Mutations in an antibody Fv directed at ATG27

The target is autophagy-related protein 27 (ATG27) from Vanderwaltozyma polyspora.

Target sequence: LKCANNRVLRKYHIDKHSAKKSVARDTPPSKTTEKWYVNPCEEHPADDIYDGCDKSDDICGIVMVDLPVFNKDPFVIKRIEATDMASFTATEESNALVLRYTGISWGQNMVAANIRYFCDKNSNEDEITSSIWANNDISIIIKGPSGCKK

Starting Fv, numbered sequentially along each chain: VH: QVQLVQSGAEVKKPGSSVKVSCKASGYTFTDYWMNWVRQAPGQGLEWIGIIYPGDSDTRYNAKFQGRVTITVDKSTTTAYMELSSLRSEDTAVYFCARLEYEGWYEAFDIWGQGTTVTVSS VL: DIQMTQSPSSLSASVGDRVTITCKASQSIRSYVAWYQQKPGKAPKFLIYAASSLQSGVPDRFSGSGSGTDFTLTISSLQPEDFATYFCQQYYSYPYTFGQGTKLEIK

Computed backbone of the complex, before any changes:
């Protein structure tokens, strides 16, 4: 009942939505694709999620590299999953609902994730509008109903 | 010292109602969910319902929906559970319990001493 | 509702024994399990959250494990004060449900 009983999250529509997005980046001679899945409340998992993600993941990130010059099939270089093994907090900032996950293992490194939800009452779905790495932190911005108070 | 102190034992006839109180002290009453749990003689634990004293958000086990009412009085930091239409099967010790939680974790970390309710004809 | 089934329902053991109590959920509940100890005439005492994390002040002879549907509570070297009834509890979804209890008695 992580979301239903949380002092912060229980006030938001976050228990009803998940979000996913694929982002391609040109990094010659390669092309990098990042696939993100965010579902902090587990109650409404997406019907179709990326290979290598679990519907019970709060956060799943898959980074793939495509090297077409070398005639190689795309392959996964990174998989990041925030589950109940990670530390989790929820807070409110000025105009955002903020979820912070820490203690996410990625190889020899520890990764933190910051998910910022902004309210969009004109949308029926959450949209990942940004995914930015800084040091060992991934920052994801989501705009949609989940950031709106009930 | 965090403490939950409950009202005394009750003897009731079938068809009547009982209201059990739970006085909280030693913490910010409005910041923690309060639960009610019962235990029939020689039996396991059964969850009745939960309330958030800060805004009275209240949820019940469907088994008790319609005959249980959980309330709080913030000025006295006291939670109440009222069970109506009592039956002999309602004979049990009734506990209040505070919900502690942190991120992924939940537990009933502080319990009242229990209130024995006996329903007999 | 999620059913929590404990095994065994009672157990006799001697001081110094290693004791294992199991709890099975009727569906996957990840790690959303707590364990409680209850002595006669007393309220339950919280021992373990998140299936395996010990509450502060609980002796390290207590341990928990499991994920999904199958969970265990282990007492590595039983002490006289450990004779009690033990309950698992799921907090994955409402209603909260408890195992029926395991009574641990002196042999």
């Amino acid at each position: 009942l992580k979301c239903a009983n949380n002092r912060v999250l229980r006030k938001y529509h976050i228990d009803k939505h998940s979000a996913k997005k694929s982002v391609a980046r040109d990094t010659p001679p390669s092309k990098t694709t990042e696939k993100w899945y965010v579902n902090p409340c587990e109650e409404h998992p997406a019907d179709d999620i990326y290979d290598g993600c679990d519907k019970s993941d709060d956060i799943c990130g898959i980074v793939m590299v495509d090297l077409p010059v070398f005639n190689k099939d795309p392959f996964v270089i990174k998989r990041i999953e925030a589950t109940d093994m990670a530390s989790f907090t929820a807070t409110e900032e000025s105009n955002a609902l903020v979820l912070r996950y820490t203690g996410i293992s990625w190889g020899q490194n520890m990764v933190a994730a910051n998910i910022r939800y902004f309210c969009d009452k004109n949308s029926n779905e959450d949209e990942i509008t940004s995914s930015i790495w800084a040091n060992n932190d991934i920052s994801i911005i989501i705009k949609g109903p989940s950031g709106c108070k009930k | 010292q965090v403490q939950l102190v409950q009202s005394g034992a009750e003897v009731k006839k079938p068809g009547s109602s009982v209201k059990v109180s739970c006085k909280a002290s030693g913490y910010t009453f409005t910041d923690y969910w309060m639960n009610w749990v019962r235990q029939a003689p020689g039996q396991g634990l059964e969850w009745i319902g939960i309330i958030y004293p800060g805004d009275s958000d209240t949820r019940y086990n469907a088994k008790f929906q319609g005959r249980v009412t959980i309330t709080v009085d913030k000025s006295t930091t006291t939670a109440y559970m009222e069970l109506s239409s009592l039956r002999s099967e309602d004979t049990a010790v009734y506990f209040c319990a505070r919900l502690e939680y942190e991120g992924w974790y939940e537990a009933f970390d502080i319990w009242g001493q229990g209130t024995t309710v006996t329903v007999s004809s | 509702d999620i059913q929590m089934t404990q095994s065994p329902s009672s157990l006799s053991a001697s001081v110094g024994d290693r004791v294992t109590i199991t709890c099975k959920a009727s569906q996957s509940i990840r790690s959303y399990v707590a364990w409680y100890q209850q002595k006669p005439g007393k309220a339950p005492k919280f021992l373990i959250y998140a299936a395996s994390s010990l509450q502060s002040g609980v002796p390290d002879r207590f341990s928990g494990s499991g994920s999904g549907t199958d969970f265990t509570l282990t007492i590595s070297s039983l002490q006289p004060e450990d004779f009690a009834t033990y309950f698992c509890q799921q907090y994955y979804s409402y209603p909260y449900t408890f195992g029926q209890g395991t009574k641990l008695e002196i042999k």

All structures and binding outcomes described here are computed predictions, not measurements.

Under heavy-chain Y101H, the first trial, predicted binding to the target is better. The tyrosine lies against target N5, N6 and R7 and hydrogen-bonds to R7. The smaller histidine keeps N5 and N6 but bonds to the backbone of target L1 and K2, which may suit the target's N-terminus better. This variant becomes the reference.

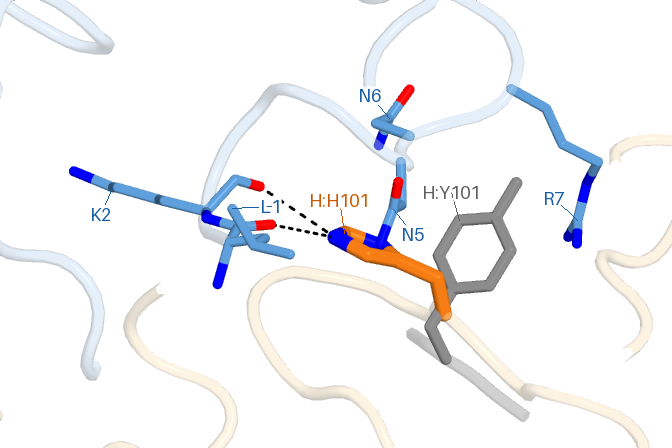
Heavy-chain Y101H is shown with the old side chain gray, the new one orange, and target L1, K2, N5, N6 and R7 blue. Here and below, any dashes link polar atoms that lie close in one sampled model; the description keeps to bonds found in a majority of the models.

With heavy-chain H101F + light-chain Y92K in place, modelled binding is weaker than for the reference. Phenylalanine still touches target N5 and N6, but its ring cannot form histidine's hydrogen bonds. The lysine adds a salt bridge to target E42, apparently without compensating.

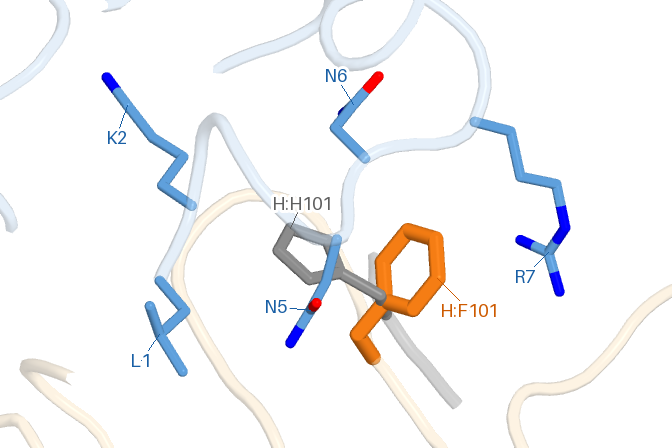
Heavy-chain H101F is shown with target L1, K2, N5, N6 and R7.

The affinity of the heavy-chain H101I + light-chain V33L + light-chain A50K variant is estimated to be lower than that of the reference. Isoleucine retains only target N5, the leucine makes no stable target contact, and the lysine bonds to the backbone of target D84. Their effects cannot be separated.

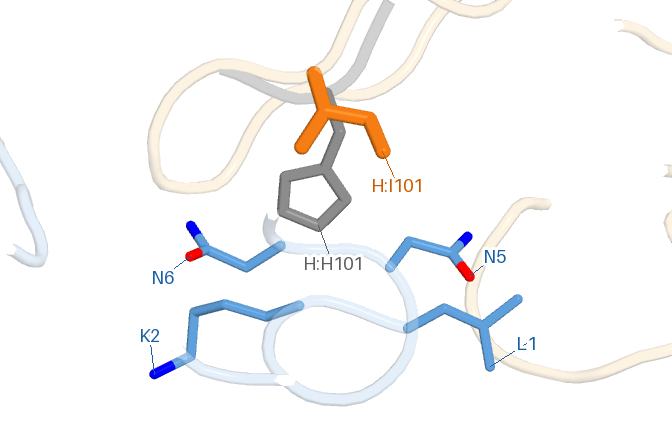
Heavy-chain H101I is shown with target L1, K2, N5 and N6.

The light-chain A34N + A50K variant is predicted to bind about as well as the reference, which stays. Neither alanine engages the target, and of their replacements only lysine does, resting against target M85. Heavy-chain H101 trades hydrogen bonds to target L1 and K2 for bonds to N5 and R7, possibly an even exchange.

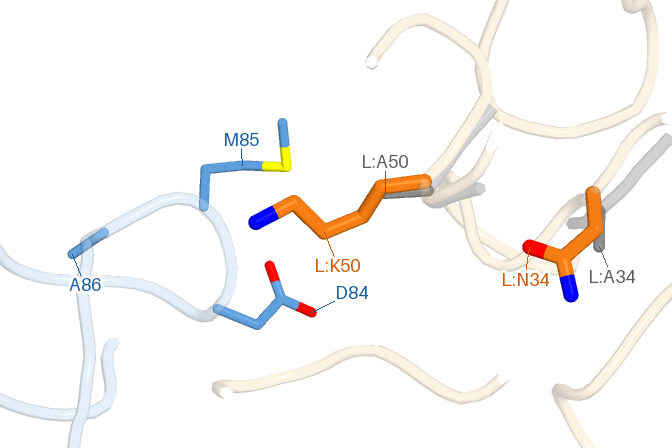
Light-chain A34N + A50K is shown with target D84, M85 and A86.

For heavy-chain H101Y + light-chain Y92K, computed binding is weaker than that of the reference. The restored tyrosine regains target R7 but gives up the bonds to L1 and K2, consistent with the first trial. The lysine again pairs with target E42.

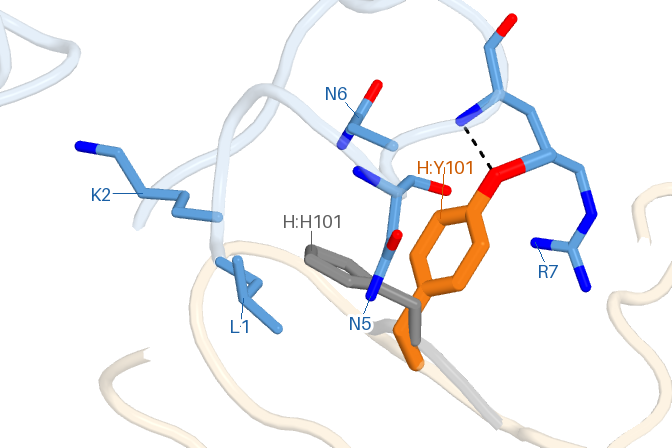
Heavy-chain H101Y is shown with target L1, K2, N5, N6 and R7.

Heavy-chain D31E + H101F + Y105K is expected to weaken binding. The glutamate and phenylalanine both bond to target R7 through their backbones, while position 105 has no lasting contact before or after. Loss of histidine's bonds to target L1 and K2 may contribute.

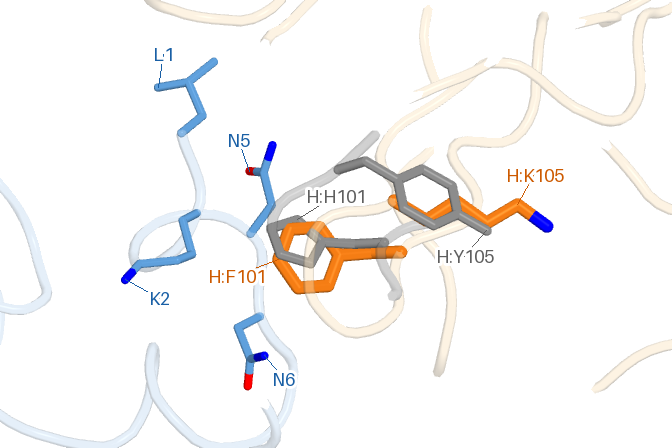
Heavy-chain H101F + Y105K is shown with target L1, K2, N5 and N6.

Under heavy-chain H101V + light-chain V33L, predicted binding is better. Valine sits against target N5 and its backbone bonds to R7, while light-chain position 33 remains out of steady contact. Histidine's bonds to target L1 and K2 are therefore dispensable. A compact side chain may fit better here, or the leucine may adjust its loop. Both mutations enter the reference.

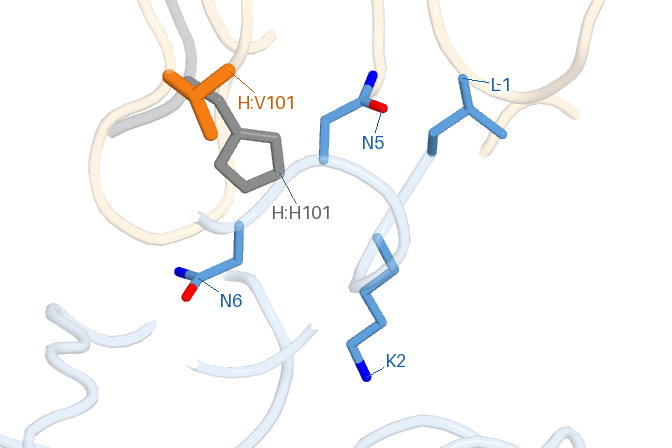
Heavy-chain H101V is shown with target L1, K2, N5 and N6.

With light-chain A34N + A50K in place on this new reference, modelled binding is weaker. The asparagine still makes no stable contact, but the lysine now bonds to the backbone of target D84. Light-chain R30 loses its salt bridge to that residue, suggesting that the two cations compete.

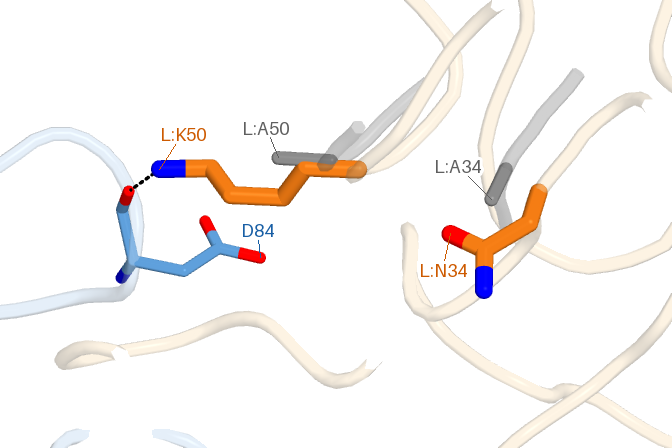
Light-chain A34N + A50K is shown with target D84.

The affinity of the heavy-chain V101M + light-chain L33V variant is estimated to be lower than that of the reference. The longer methionine reaches target N6 as well as N5 but loses the backbone bond to R7. The light-chain reversion could also matter indirectly.

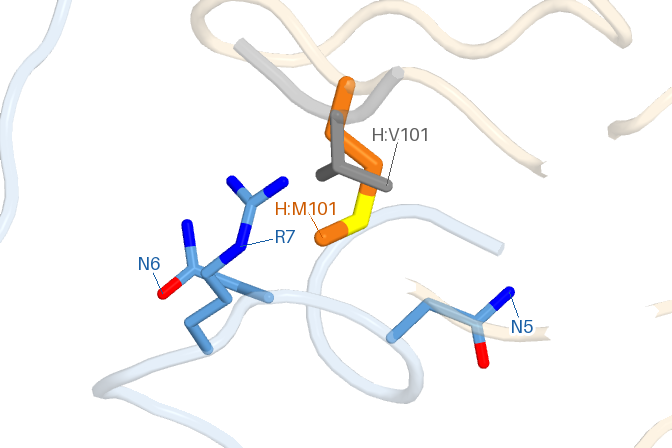
Heavy-chain V101M is shown with target N5, N6 and R7.

The heavy-chain Y52D variant is predicted to bind worse. Aspartate replaces ring packing against target R10 with salt bridges to R7 and R10, and heavy-chain V101 loses its bond to target R7. Since heavy-chain D55 and D57 already pair with target R10, an aromatic surface may be worth more than another charge.

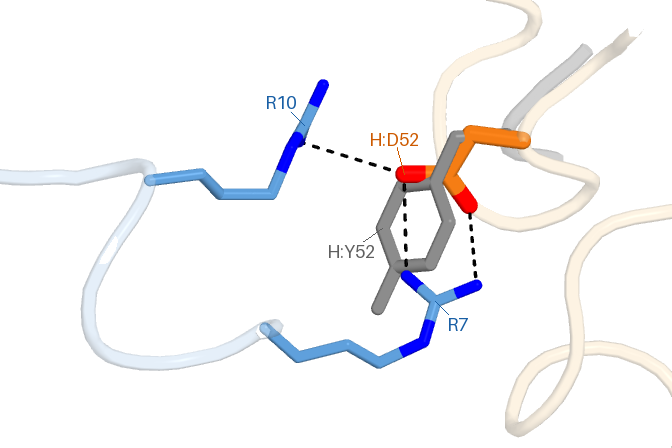
Heavy-chain Y52D is shown with target R7 and R10.

For heavy-chain V101H + light-chain L33V + light-chain Y92K, computed binding is weaker than that of the reference. Histidine recovers its bond to target K2, but the lysine only grazes target L1 and E42, losing the tyrosine's backbone bond to L1. The two reversions undo an earlier gain, so the lysine's share is unclear.

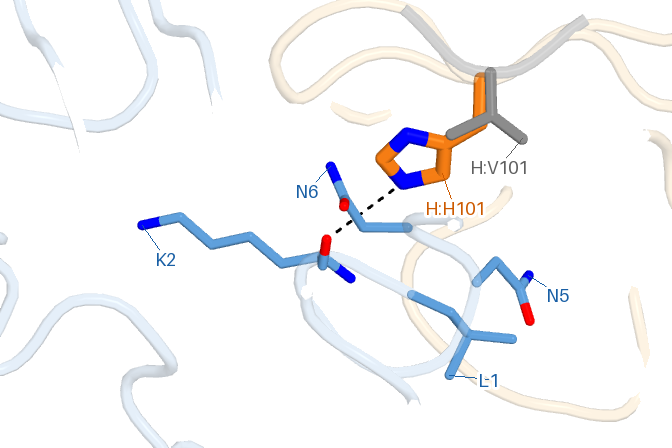
Heavy-chain V101H is shown with target L1, K2, N5 and N6.

Heavy-chain Y52W + light-chain A34N is expected to strengthen binding slightly. Tryptophan spans target R7 and R10, where tyrosine meets only R10, although heavy-chain V101 loses its bond to target R7. A broad ring plausibly suits the flat, cationic arginine groups, but the asparagine could also help without touching the target. Both mutations are carried forward.

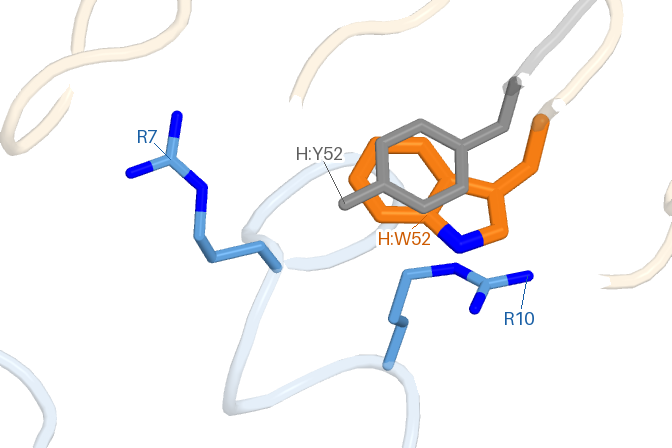
Heavy-chain Y52W is shown with target R7 and R10.

Under heavy-chain W104F + I110Y, predicted binding is essentially unaffected, and the reference stays. Phenylalanine loses target C3 but keeps target K2, D84, F88 and Y101, so a smaller ring seems sufficient. Neither residue at position 110 holds a target contact.

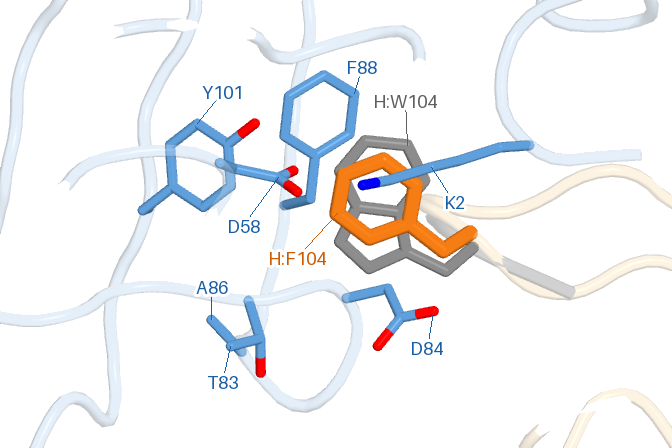
Heavy-chain W104F is shown with target K2, D84, F88 and Y101.

With heavy-chain V101F + heavy-chain Y105T + light-chain A50K in place, modelled binding is weaker than for the reference. Phenylalanine extends packing from target N5 to N6 and R7, and the threonine makes no stable contact. The lysine bonds to the backbone of target D84, while light-chain Y92 loses its backbone bond to target L1, a possible cost.

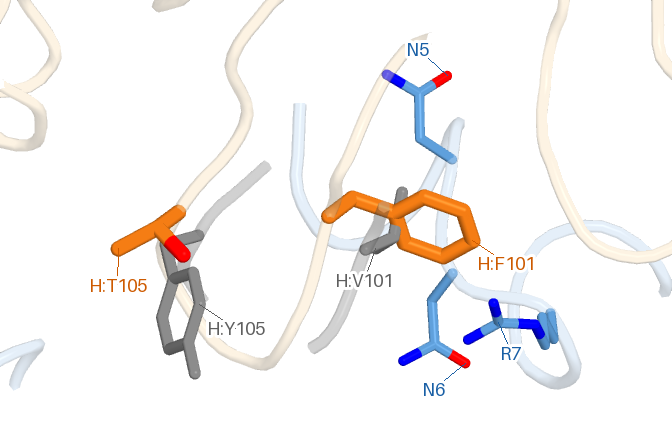
Heavy-chain V101F + Y105T is shown with target N5, N6 and R7.

The affinity of the heavy-chain W104M + light-chain Y96N variant is estimated to be far lower than that of the reference. Methionine keeps most of tryptophan's partners, whereas asparagine loses the tyrosine's hydrogen bond to target N5 and scarcely reaches L1. This points to the light-chain mutation, though removing the ring at heavy-chain 104 may also hurt.

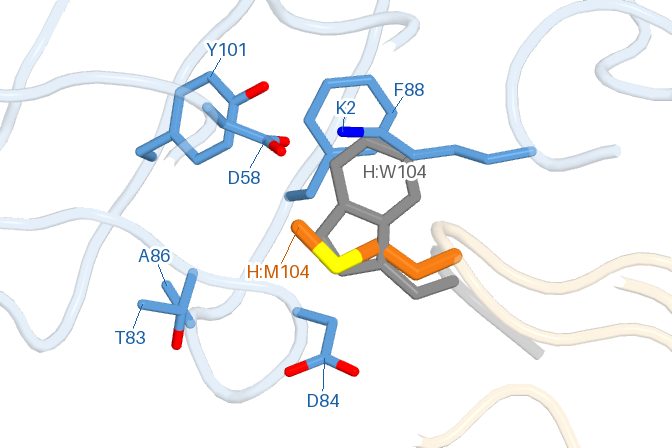
Heavy-chain W104M is shown with target K2, D84, F88 and Y101.

The heavy-chain V101F + light-chain A50K variant is predicted to bind worse. Phenylalanine here touches only target N5, as valine does. The lysine again engages target D84 and light-chain Y92 again loses its bond to target L1, so this pair is unfavorable even without heavy-chain Y105T.

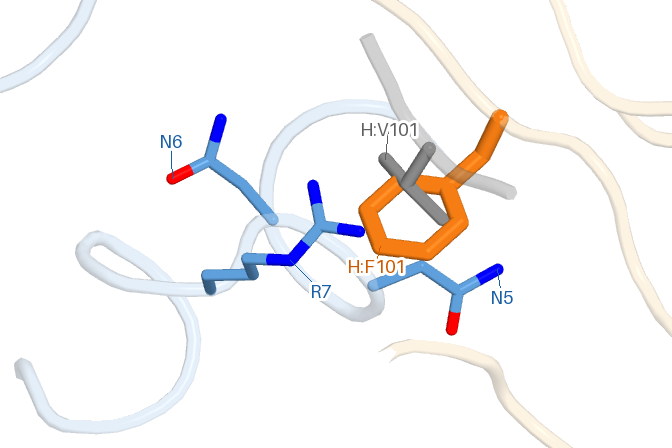
Heavy-chain V101F is shown with target N5, N6 and R7.

For heavy-chain W104F + A107Y, computed binding is slightly stronger, and the variant becomes the reference. Phenylalanine again keeps all of tryptophan's partners except target C3, and position 107 has no steady target contact in either form. The contacts do not explain the gain.

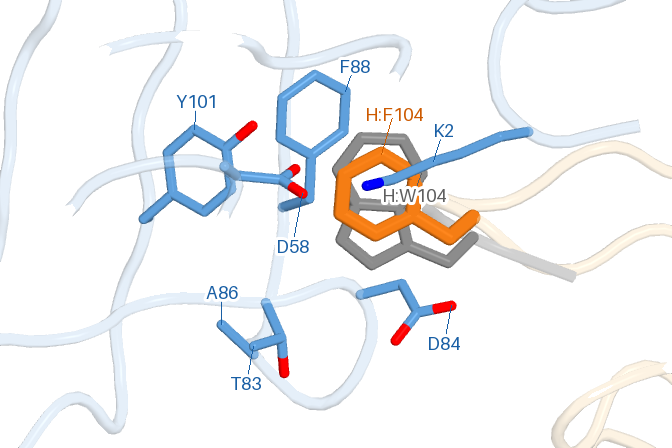
Heavy-chain W104F is shown with target K2, D84, F88 and Y101.

Heavy-chain D57Y + light-chain Y32I is expected to weaken binding greatly. The heavy-chain mutation exchanges a salt bridge to target R10 for a glancing contact. The isoleucine only brushes target D84, losing the tyrosine's hydrogen bond to it and the packing against K2. Either loss could be responsible.

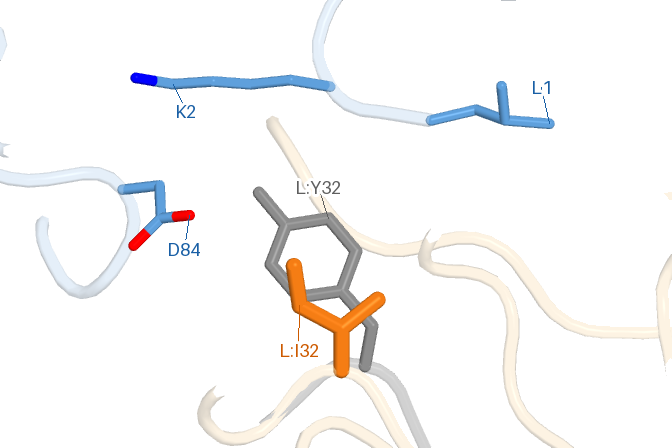
Light-chain Y32I is shown with target L1, K2 and D84.

The best design carries heavy-chain Y52W + Y101V + W104F + A107Y and light-chain V33L + A34N. It is predicted to bind far better than the starting Fv, with a confidently modelled interface.

Final design: VH: QVQLVQSGAEVKKPGSSVKVSCKASGYTFTDYWMNWVRQAPGQGLEWIGIIWPGDSDTRYNAKFQGRVTITVDKSTTTAYMELSSLRSEDTAVYFCARLEVEGFYEYFDIWGQGTTVTVSS VL: DIQMTQSPSSLSASVGDRVTITCKASQSIRSYLNWYQQKPGKAPKFLIYAASSLQSGVPDRFSGSGSGTDFTLTISSLQPEDFATYFCQQYYSYPYTFGQGTKLEIK

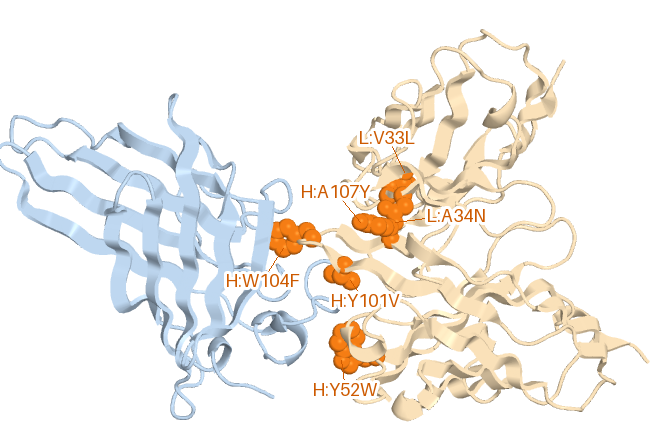
The final complex is shown with the target pale blue, the binder pale orange and the mutated side chains as orange spheres.

The predictions favor a binder that holds three patches. At target R10, they favor acidic residues at heavy-chain 55 and 57 and an aromatic ring at 52, alongside heavy-chain W33. At target L1 and N5, light-chain Y94 and Y96 supply packing and hydrogen bonds, supported by heavy-chain E106 and the backbone of light-chain 91 and 92. Heavy-chain 101 does best there as a compact valine, tested together with light-chain L33. Around target K2, D84 and F88, the favored arrangement has phenylalanine or tryptophan at heavy-chain 104, with light-chain Y32 and R30 bonding to target D84.

The predictions argue against aspartate at heavy-chain 52. From combined mutations only, they also disfavor larger hydrophobic residues at heavy-chain 101 and lysine at light-chain 50 or 92, even where these add contacts. The largest predicted losses come from replacing heavy-chain W104 with methionine together with light-chain Y96 with asparagine, and from removing heavy-chain D57 and light-chain Y32 together, so that aspartate and both tyrosines are best retained.